Engineer: The surface this nanobody covers on its target, the RS21-C6 protein, is a loop bearing a tryptophan, together with neighbouring helices rich in acidic side chains.

The target sequence is: MAHLKDKPTLTDLQQYMDAVCKERGWNTNNPLETFLLFSEEIGELAKAIRNHRGLYQEAAKANQKSVSIRQNLEEEFADVLGYILDLANQLDINLEQAFRDKEAVNEKREWS

The starting binder is: QWQLVESGGGLVQAGGSLRLSCTASGFPVTSRGMGWYRQTAGNEREWVAFIFLYGSINYADSVKGRFTISRDNAKNTVYLQMNSLKPEDTAVYYCATARRFSPGKNSWGQGTPVTVSS

The two are predicted to dock like this:
């Protein structure tokens, strides 16, 4: 059974997600399908963000509904991250290294 | 309101076959990933077979080659064809939406019991 470390690195998260996908039957090795599912989840995150903004714009800030809206927003962020980790695993991308390499390229650009 | 109703369970001898059916109401079975889980007494539900939204299919290793999941869009129904049944397949079988990462948000049926005798 997969176990998430207390203070995981990005590589630890990728390894954990790979194991979880295998354990839970999500390991289909189909990046195009996974990307389409990820795109749907971005829509769910957009809805969660809109609900969060609606809470701030309404008078009843102390109602019980605000706790579930916040929890749903957090869950949608976690799901979107899960898809990014899963996609990276399927395409053999080390996310930490890819991010570091891209930032090294950005620092060499002459923008000012 | 989304509802899932399983049928087709029962008692069967080892080596036999059963076909489970899951009829959805409130949503098309083609608009969500769908799947089957099973549960034995005292244990957590375990996944059996999924058919995902865009057509990928996955089976648990313990049933691979013996079970087949399919959909009939006209009847809004998902099937689990179970062949070469073993006593170890004895469980309550649940139909569910197959949500990744948040299975607590799945819609679930009531379950249909399957008993495989030796």
């Amino acid at each position: 059974m997969a176990h998430l470390k207390d203070k995981p690195t990005l590589t630890d998260l990728q390894q954990y997600m790979d194991a979880v996908c295998k354990e839970r039957g999500w390991n289909t090795n189909n990046p195009l399908e996974t990307f389409l599912l990820f795109s749907e989840e971005i829509g769910e995150l957009a809805k969660a963000i809109r609900n969060h903004r609606g809470l701030y714009q309404e008078a009843a800030k102390a109602n019980q509904k605000s706790v579930s809206i916040r929890q749903n927003l957090e869950e949608e962020f976690a799901d979107v991250l899960g898809y990014i980790l899963d996609l990276a695993n399927q395409l053999d991308i080390n996310l930490e290294q890819a991010f570091r390499d891209k930032e090294a390229v950005n620092e060499k650009r002459e923008w000012s | 309101q989304w509802q899932l109703v399983e049928s087709g369970g029962g008692l069967v001898q080892a080596g036999g076959s059963l076909r489970l059916s899951c009829t959805a109401s409130g949503f098309p079975v083609t608009s969500r990933g769908m799947g089957w889980y099973r549960q034995t007494a005292g244990n957590e539900r375990e996944w059996v077979a999924f058919i995902f939204l865009y057509g990928s299919i996955n089976y648990a290793d313990s049933v691979k080659g013996r079970f087949t999941i399919s959909r009939d869009n006209a009847k809004n129904t998902v099937y689990l064809q179970m062949n070469s049944l073993k006593p170890e397949d004895t469980a309550v079988y649940y139909c569910a939406t197959a949500r990744r990462f948040s299975p607590g948000k799945n819609s679930w049926g009531q379950g249909t019991p399957v008993t495989v005798s030796s």

Analyst: All structures and binding effects here are computed predictions, not experimental measurements. Numbering runs sequentially along each chain, with no antibody scheme. Each variant is made from, and compared with, the baseline, meaning the best design so far.

Engineer: Does Ala98Val/Arg100Lys improve predicted binding, or is it a liability?

Analyst: It improves predicted binding, and both replacements enter the baseline. In CDR3, Arg100 forms salt bridges with target Glu33 and Asp86. Lys100 keeps the Asp86 bridge and the packing against target Trp26 and Tyr83, gives up Glu33, Thr28 and Leu37, and adds a hydrogen bond to the Trp26 backbone. Val98 grazes that tryptophan, whereas alanine has no lasting contact. Since the replacements come together, neither can take the credit alone.

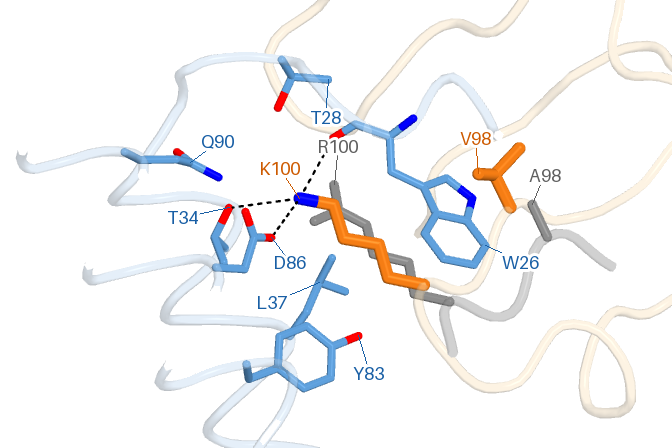
Ala98Val/Arg100Lys is shown near target Trp26, Tyr83 and Asp86, with old side chains gray, new ones orange and target residues blue. Only one of the repeated predictions is pictured each time, with dashes for its possible hydrogen bonds; the description keeps to bonds found in a majority of the models.

Engineer: Is the binder expected to bind better with Phe52Lys?

Analyst: No, far worse in the prediction. Phe52, in CDR2, rests against target Thr28 and Glu33, and with lysine the binder has no reliable placement. A flexible, charged chain probably cannot stand in for the ring, even with a glutamate nearby.

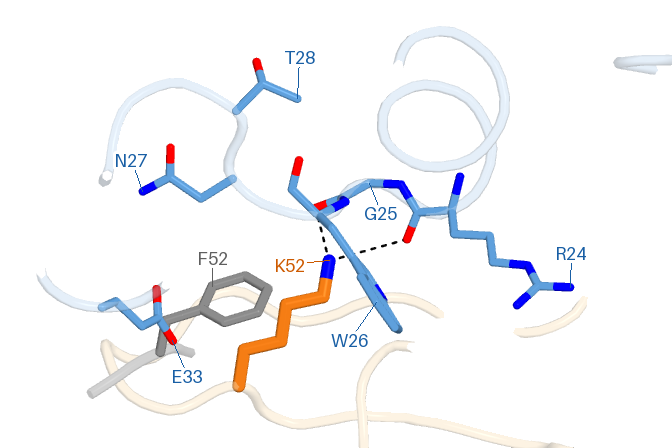
Phe52Lys is shown beside target Trp26, Thr28 and Glu33.

Engineer: Describe how the Asn58Leu variant compares with the baseline.

Analyst: It is predicted to bind far more weakly. Asn58, in CDR2, hydrogen-bonds to target Asn27 and the backbone of Gly25. Leucine is similar in size but its side chain cannot make those bonds, which may be why no convincing complex emerges.

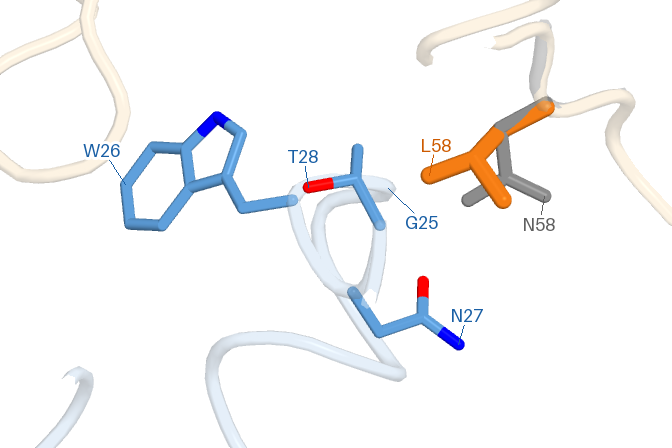
Asn58Leu is laid onto the earlier design's pose, near target Gly25 and Asn27.

Engineer: Can you tell me how modelled binding shifts, if at all, with Phe50Ala?

Analyst: It shifts sharply downward in the model. Phe50, in CDR2, covers target Gly25 and Trp26, while alanine holds no stable contact. The binder's framework Trp47 also loses its hydrogen bond to the target's Glu23 backbone. Alanine probably leaves a gap that new packing by binder Phe52 and Phe101 cannot offset.

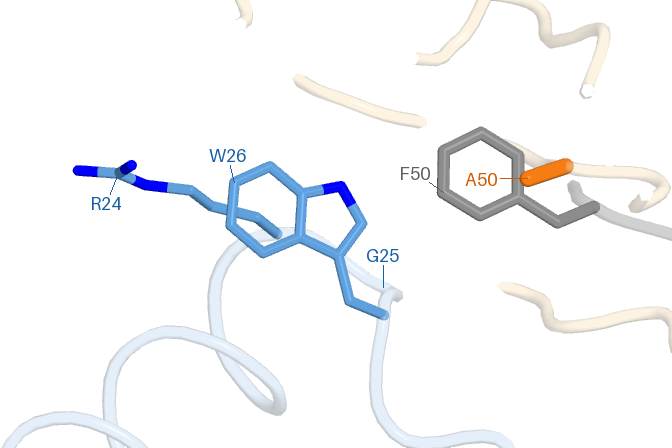
Phe50Ala is shown with target Arg24, Gly25 and Trp26.

Engineer: Is the Phe50Asp/Arg99Lys variant predicted to bind more strongly?

Analyst: No, it is predicted to bind far more weakly, with no dependable pose. In the baseline, Phe50 lies on the target loop and Arg99, in CDR3, pairs with target Glu41. Lysine preserves that positive charge, so burying an aspartate is the likelier problem, though this variant cannot separate the two.

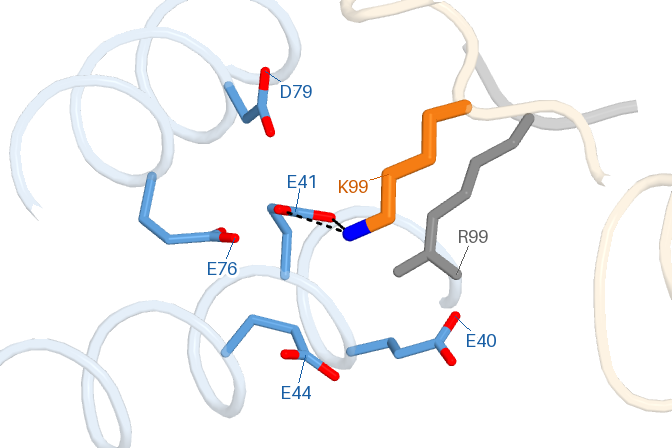
Arg99Lys is shown near target Glu40, Glu41 and Glu44.

Engineer: What happens if we go with Tyr54Phe?

Analyst: Predicted binding improves, and this becomes the baseline. Either ring at this CDR2 position leans on target Glu33, with a backbone hydrogen bond to it. Phenylalanine also reaches target Leu36, and binder Phe52 regains contact with target Trp26. Shedding the hydroxyl plausibly suits the ring to the nonpolar leucine.

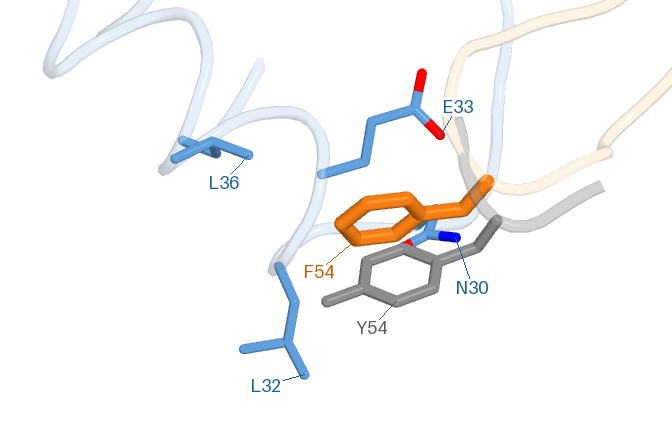
Tyr54Phe is shown beside target Glu33 and Leu36.

Engineer: Does Asn58Gln/Phe101Lys help, or is it a liability?

Analyst: It's a severe predicted liability, leaving the binder's position uncertain. Asn58 hydrogen-bonds to the target loop, and Phe101, in CDR3, nestles among target Met17, Trp26, Gly82, Tyr83 and Asp86. Glutamine may overshoot its partners, and lysine would bring charge into a largely nonpolar pocket. Either or both could be responsible.

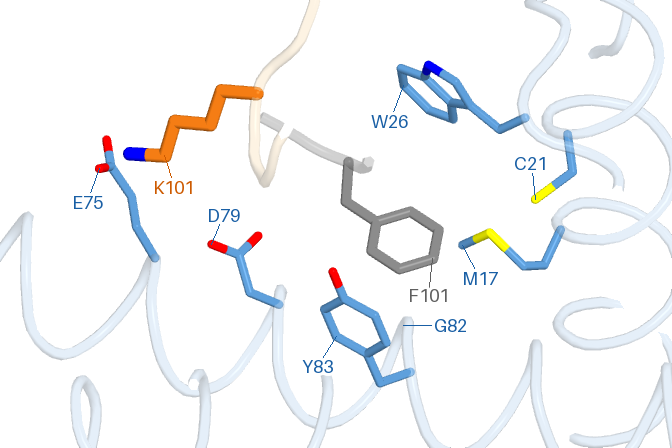
Phe101Lys is laid onto the earlier design's pose, among target Met17, Trp26 and Tyr83.

Engineer: Does the binder do better with Phe50Leu?

Analyst: No, predicted binding is about the same, so Phe50 stays. Leucine keeps the contact with target Gly25 but not Trp26, and binder Lys105 loses a salt bridge to target Asp79. Set beside alanine, this suggests that position 50 needs enough nonpolar bulk to reach the glycine, aromatic or otherwise.

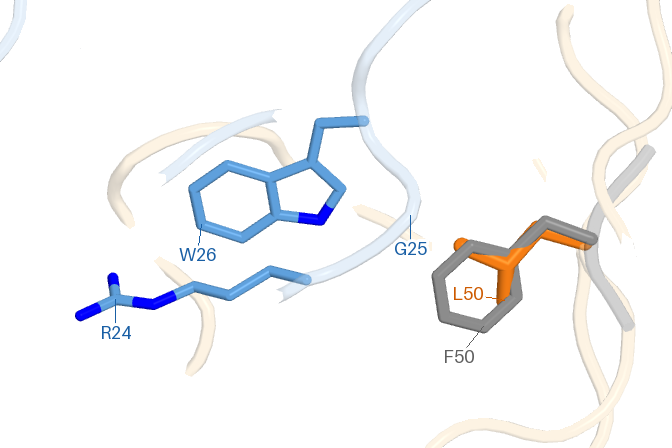
Phe50Leu is shown against target Arg24, Gly25 and Trp26.

Engineer: Describe how Lys100Ser fares against the baseline.

Analyst: It is expected to bind more weakly. Serine still touches target Trp26 and Tyr83, but lacks lysine's salt bridge to Asp86 and hydrogen bond to the Trp26 backbone. Binder Asn58 also loses a bond to target Asn27. Length and positive charge both seem useful here.

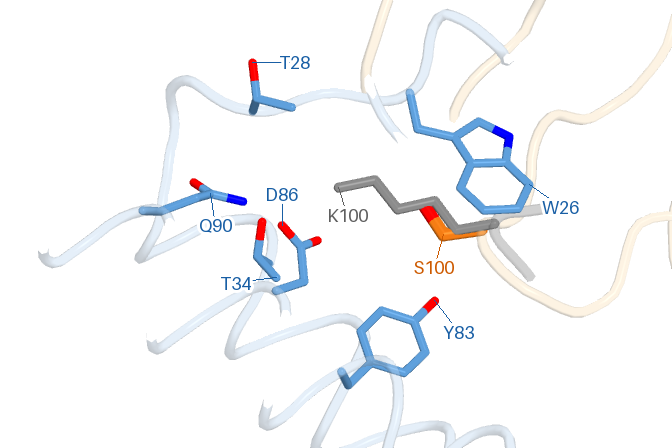
Lys100Ser is shown with target Trp26, Tyr83 and Asp86.

Engineer: How does computed binding shift, if at all, with Lys105Arg?

Analyst: It doesn't shift appreciably in the model, and the baseline keeps lysine. Lys105, in CDR3, pairs with target Glu76 and Asp79, while arginine pairs with Glu75 and Glu76 and hydrogen-bonds to Asn72. This acidic stretch of the target apparently offers partners for either positive side chain.

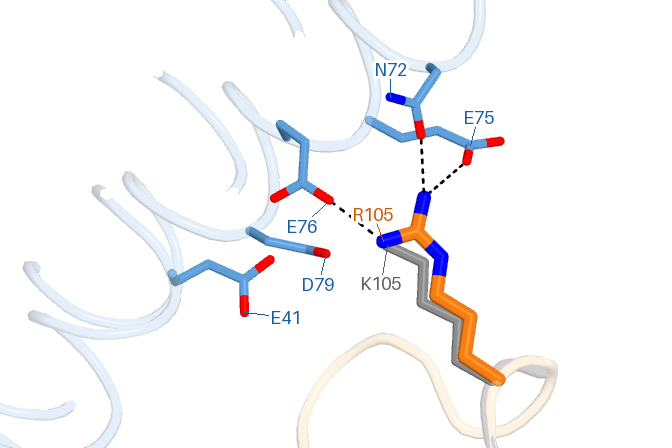
Lys105Arg is shown near target Asn72, Glu75, Glu76 and Asp79.

Engineer: Is the Phe50Ile variant predicted to bind more strongly?

Analyst: No, the prediction is comparable, and the baseline is unchanged. Like leucine, isoleucine meets target Gly25 and misses Trp26, and the bridge from binder Lys105 to target Asp79 drops out. Where the nonpolar chain branches seems to matter little.

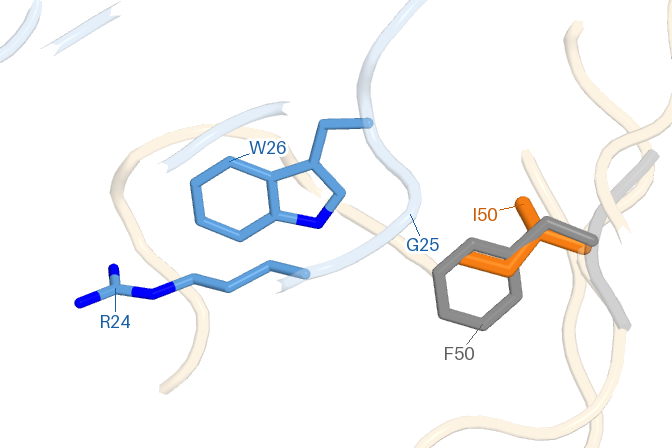
Phe50Ile is shown beside target Arg24, Gly25 and Trp26.

Engineer: What happens if we go with Phe52Asn?

Analyst: Predicted binding gets much weaker. The baseline ring lies against target Trp26 and Thr28, and with asparagine no trustworthy arrangement appears. As with lysine, the likely cost is the loss of a broad nonpolar face against the loop.

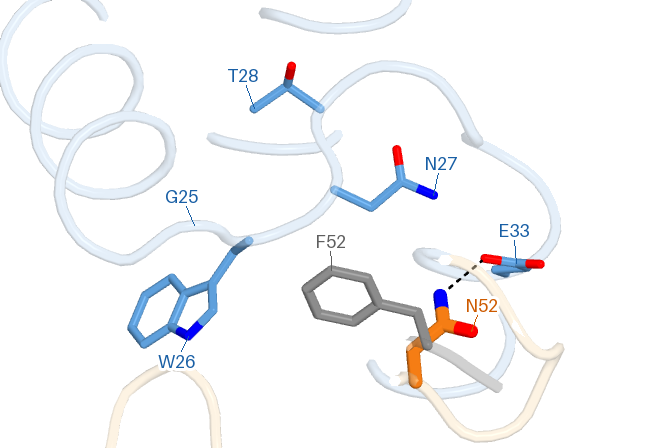
Phe52Asn is shown with target Trp26, Thr28 and Glu33.

Engineer: Is Val98Trp an improvement or a liability?

Analyst: It's a predicted liability. Tryptophan presses against target Trp26, which valine only brushes, so more contact is no guarantee of a gain. Binder Lys105 loses its bridge to target Asp79, but that also happens in neutral variants. Crowding within CDR3 is possible, though the contacts don't settle the cause.

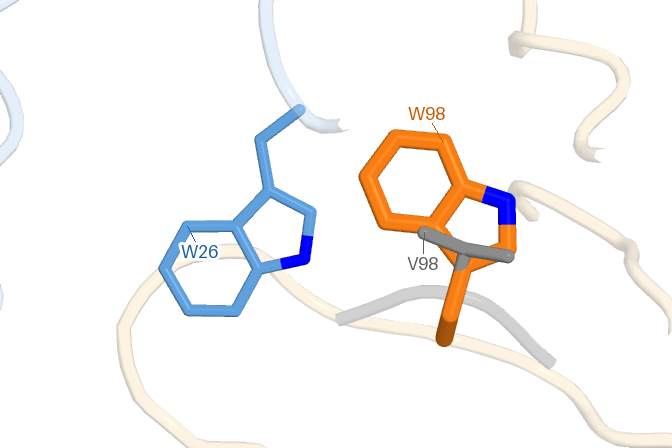
Val98Trp is shown next to target Trp26.

Engineer: Is the binder expected to bind better with Leu53Asn?

Analyst: No, it is predicted to be worse. Leu53, in CDR2, sits against target Glu33 and makes a backbone hydrogen bond to it. Asparagine loses both interactions and touches target Leu37 instead. Binder Ser56 gains contacts with target Thr28, Asn30 and Glu33, suggesting that CDR2 settles differently without recovering the loss.

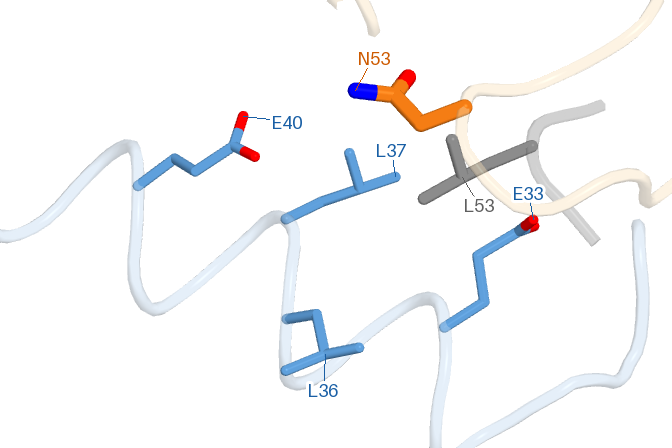
Leu53Asn is shown near target Glu33, Leu36 and Leu37.

Engineer: Describe how the Gly33Ile variant compares with the baseline.

Analyst: It is predicted to bind more tightly, and is carried forward. The binder's Gly33, in CDR1, has no persistent contact, whereas isoleucine reaches target Leu37. Binder Leu53 joins it on that leucine, binder Phe52 meets target Glu33, and binder Arg99 adds a salt bridge to target Glu44, although binder Phe50 slips off target Trp26. The new side chain probably fills an empty space and completes a small hydrophobic cluster.

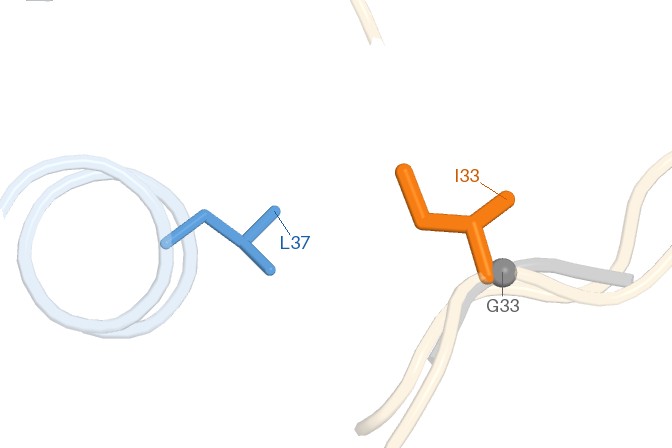
Gly33Ile is shown with target Leu37.

Engineer: Could you tell me how modelled binding shifts, if at all, with Phe52Trp?

Analyst: It shifts downward in the model. Both rings contact target Trp26, Thr28 and Glu33, so the local contacts don't explain it. Farther away, binder Lys105 loses its bridges to target Glu41 and Asp79, perhaps because the larger ring nudges the binder out of position.

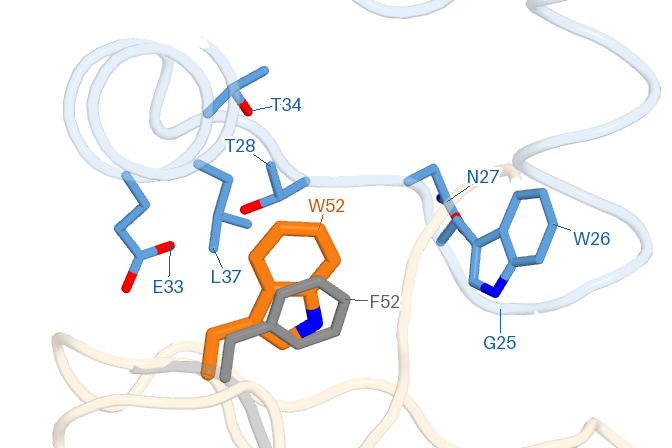
Phe52Trp is shown among target Trp26, Thr28 and Glu33.

Engineer: Is the Ser56Thr variant predicted to bind more strongly?

Analyst: No, the prediction is comparable, so serine stays. Both side chains only skim target Thr28 from CDR2, and the extra methyl group seems to have little to do. Binder Phe50 regains target Trp26 without any clear benefit.

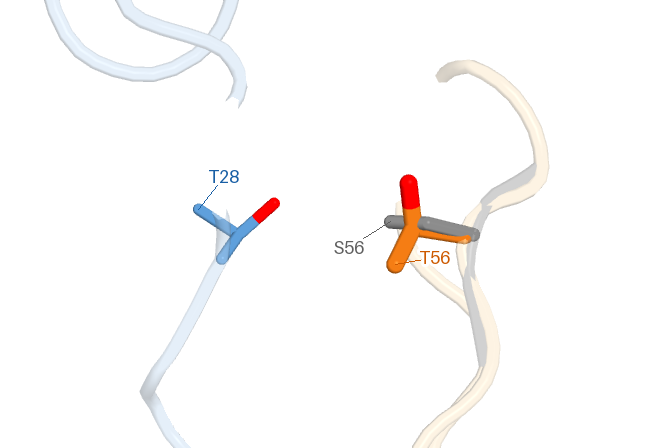
Ser56Thr is shown beside target Thr28.

Engineer: Which design comes out best overall?

Analyst: The one carrying Gly33Ile/Tyr54Phe/Ala98Val/Arg100Lys. It is predicted to bind far better than the starting binder, and its interface is modelled with confidence.

Its sequence is: QWQLVESGGGLVQAGGSLRLSCTASGFPVTSRIMGWYRQTAGNEREWVAFIFLFGSINYADSVKGRFTISRDNAKNTVYLQMNSLKPEDTAVYYCATVRKFSPGKNSWGQGTPVTVSS

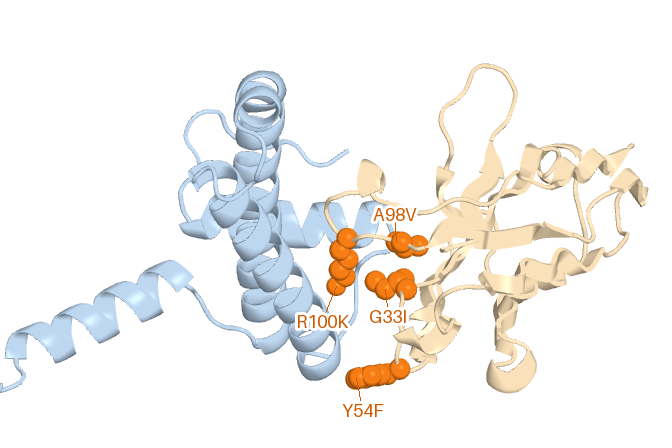
The whole final complex is shown with the target pale blue, the binder pale orange and the side chains that differ from the start as orange spheres.

Engineer: What does this target want from a binder?

Analyst: The predictions favor a close fit around the target's Trp26 loop. In the binder's CDR2, that means phenylalanine at 52, the hydrogen-bonding asparagine at 58, and a sizeable nonpolar side chain at 50, where phenylalanine, leucine and isoleucine all serve. In CDR3, they favor a long, positive side chain at 100 to reach target Asp86. Binder Phe101 fills the adjoining pocket, though no variant isolates its contribution.

Along the target helix bearing Leu36 and Leu37, the predictions favor nonpolar binder residues: isoleucine at 33, leucine at 53 and phenylalanine at 54. Positive charges at binder positions 99 and 105 face the acidic helices, with lysine and arginine comparable at 105, while position 56 accepts serine or threonine.

They disfavor shrinking binder positions 50 or 100 to a small side chain, putting polar residues at 52 or 53, removing the hydrogen bonds at 58, and placing tryptophan at 52 or 98. Added bulk appears to pay where there is room for it, as at binder position 33.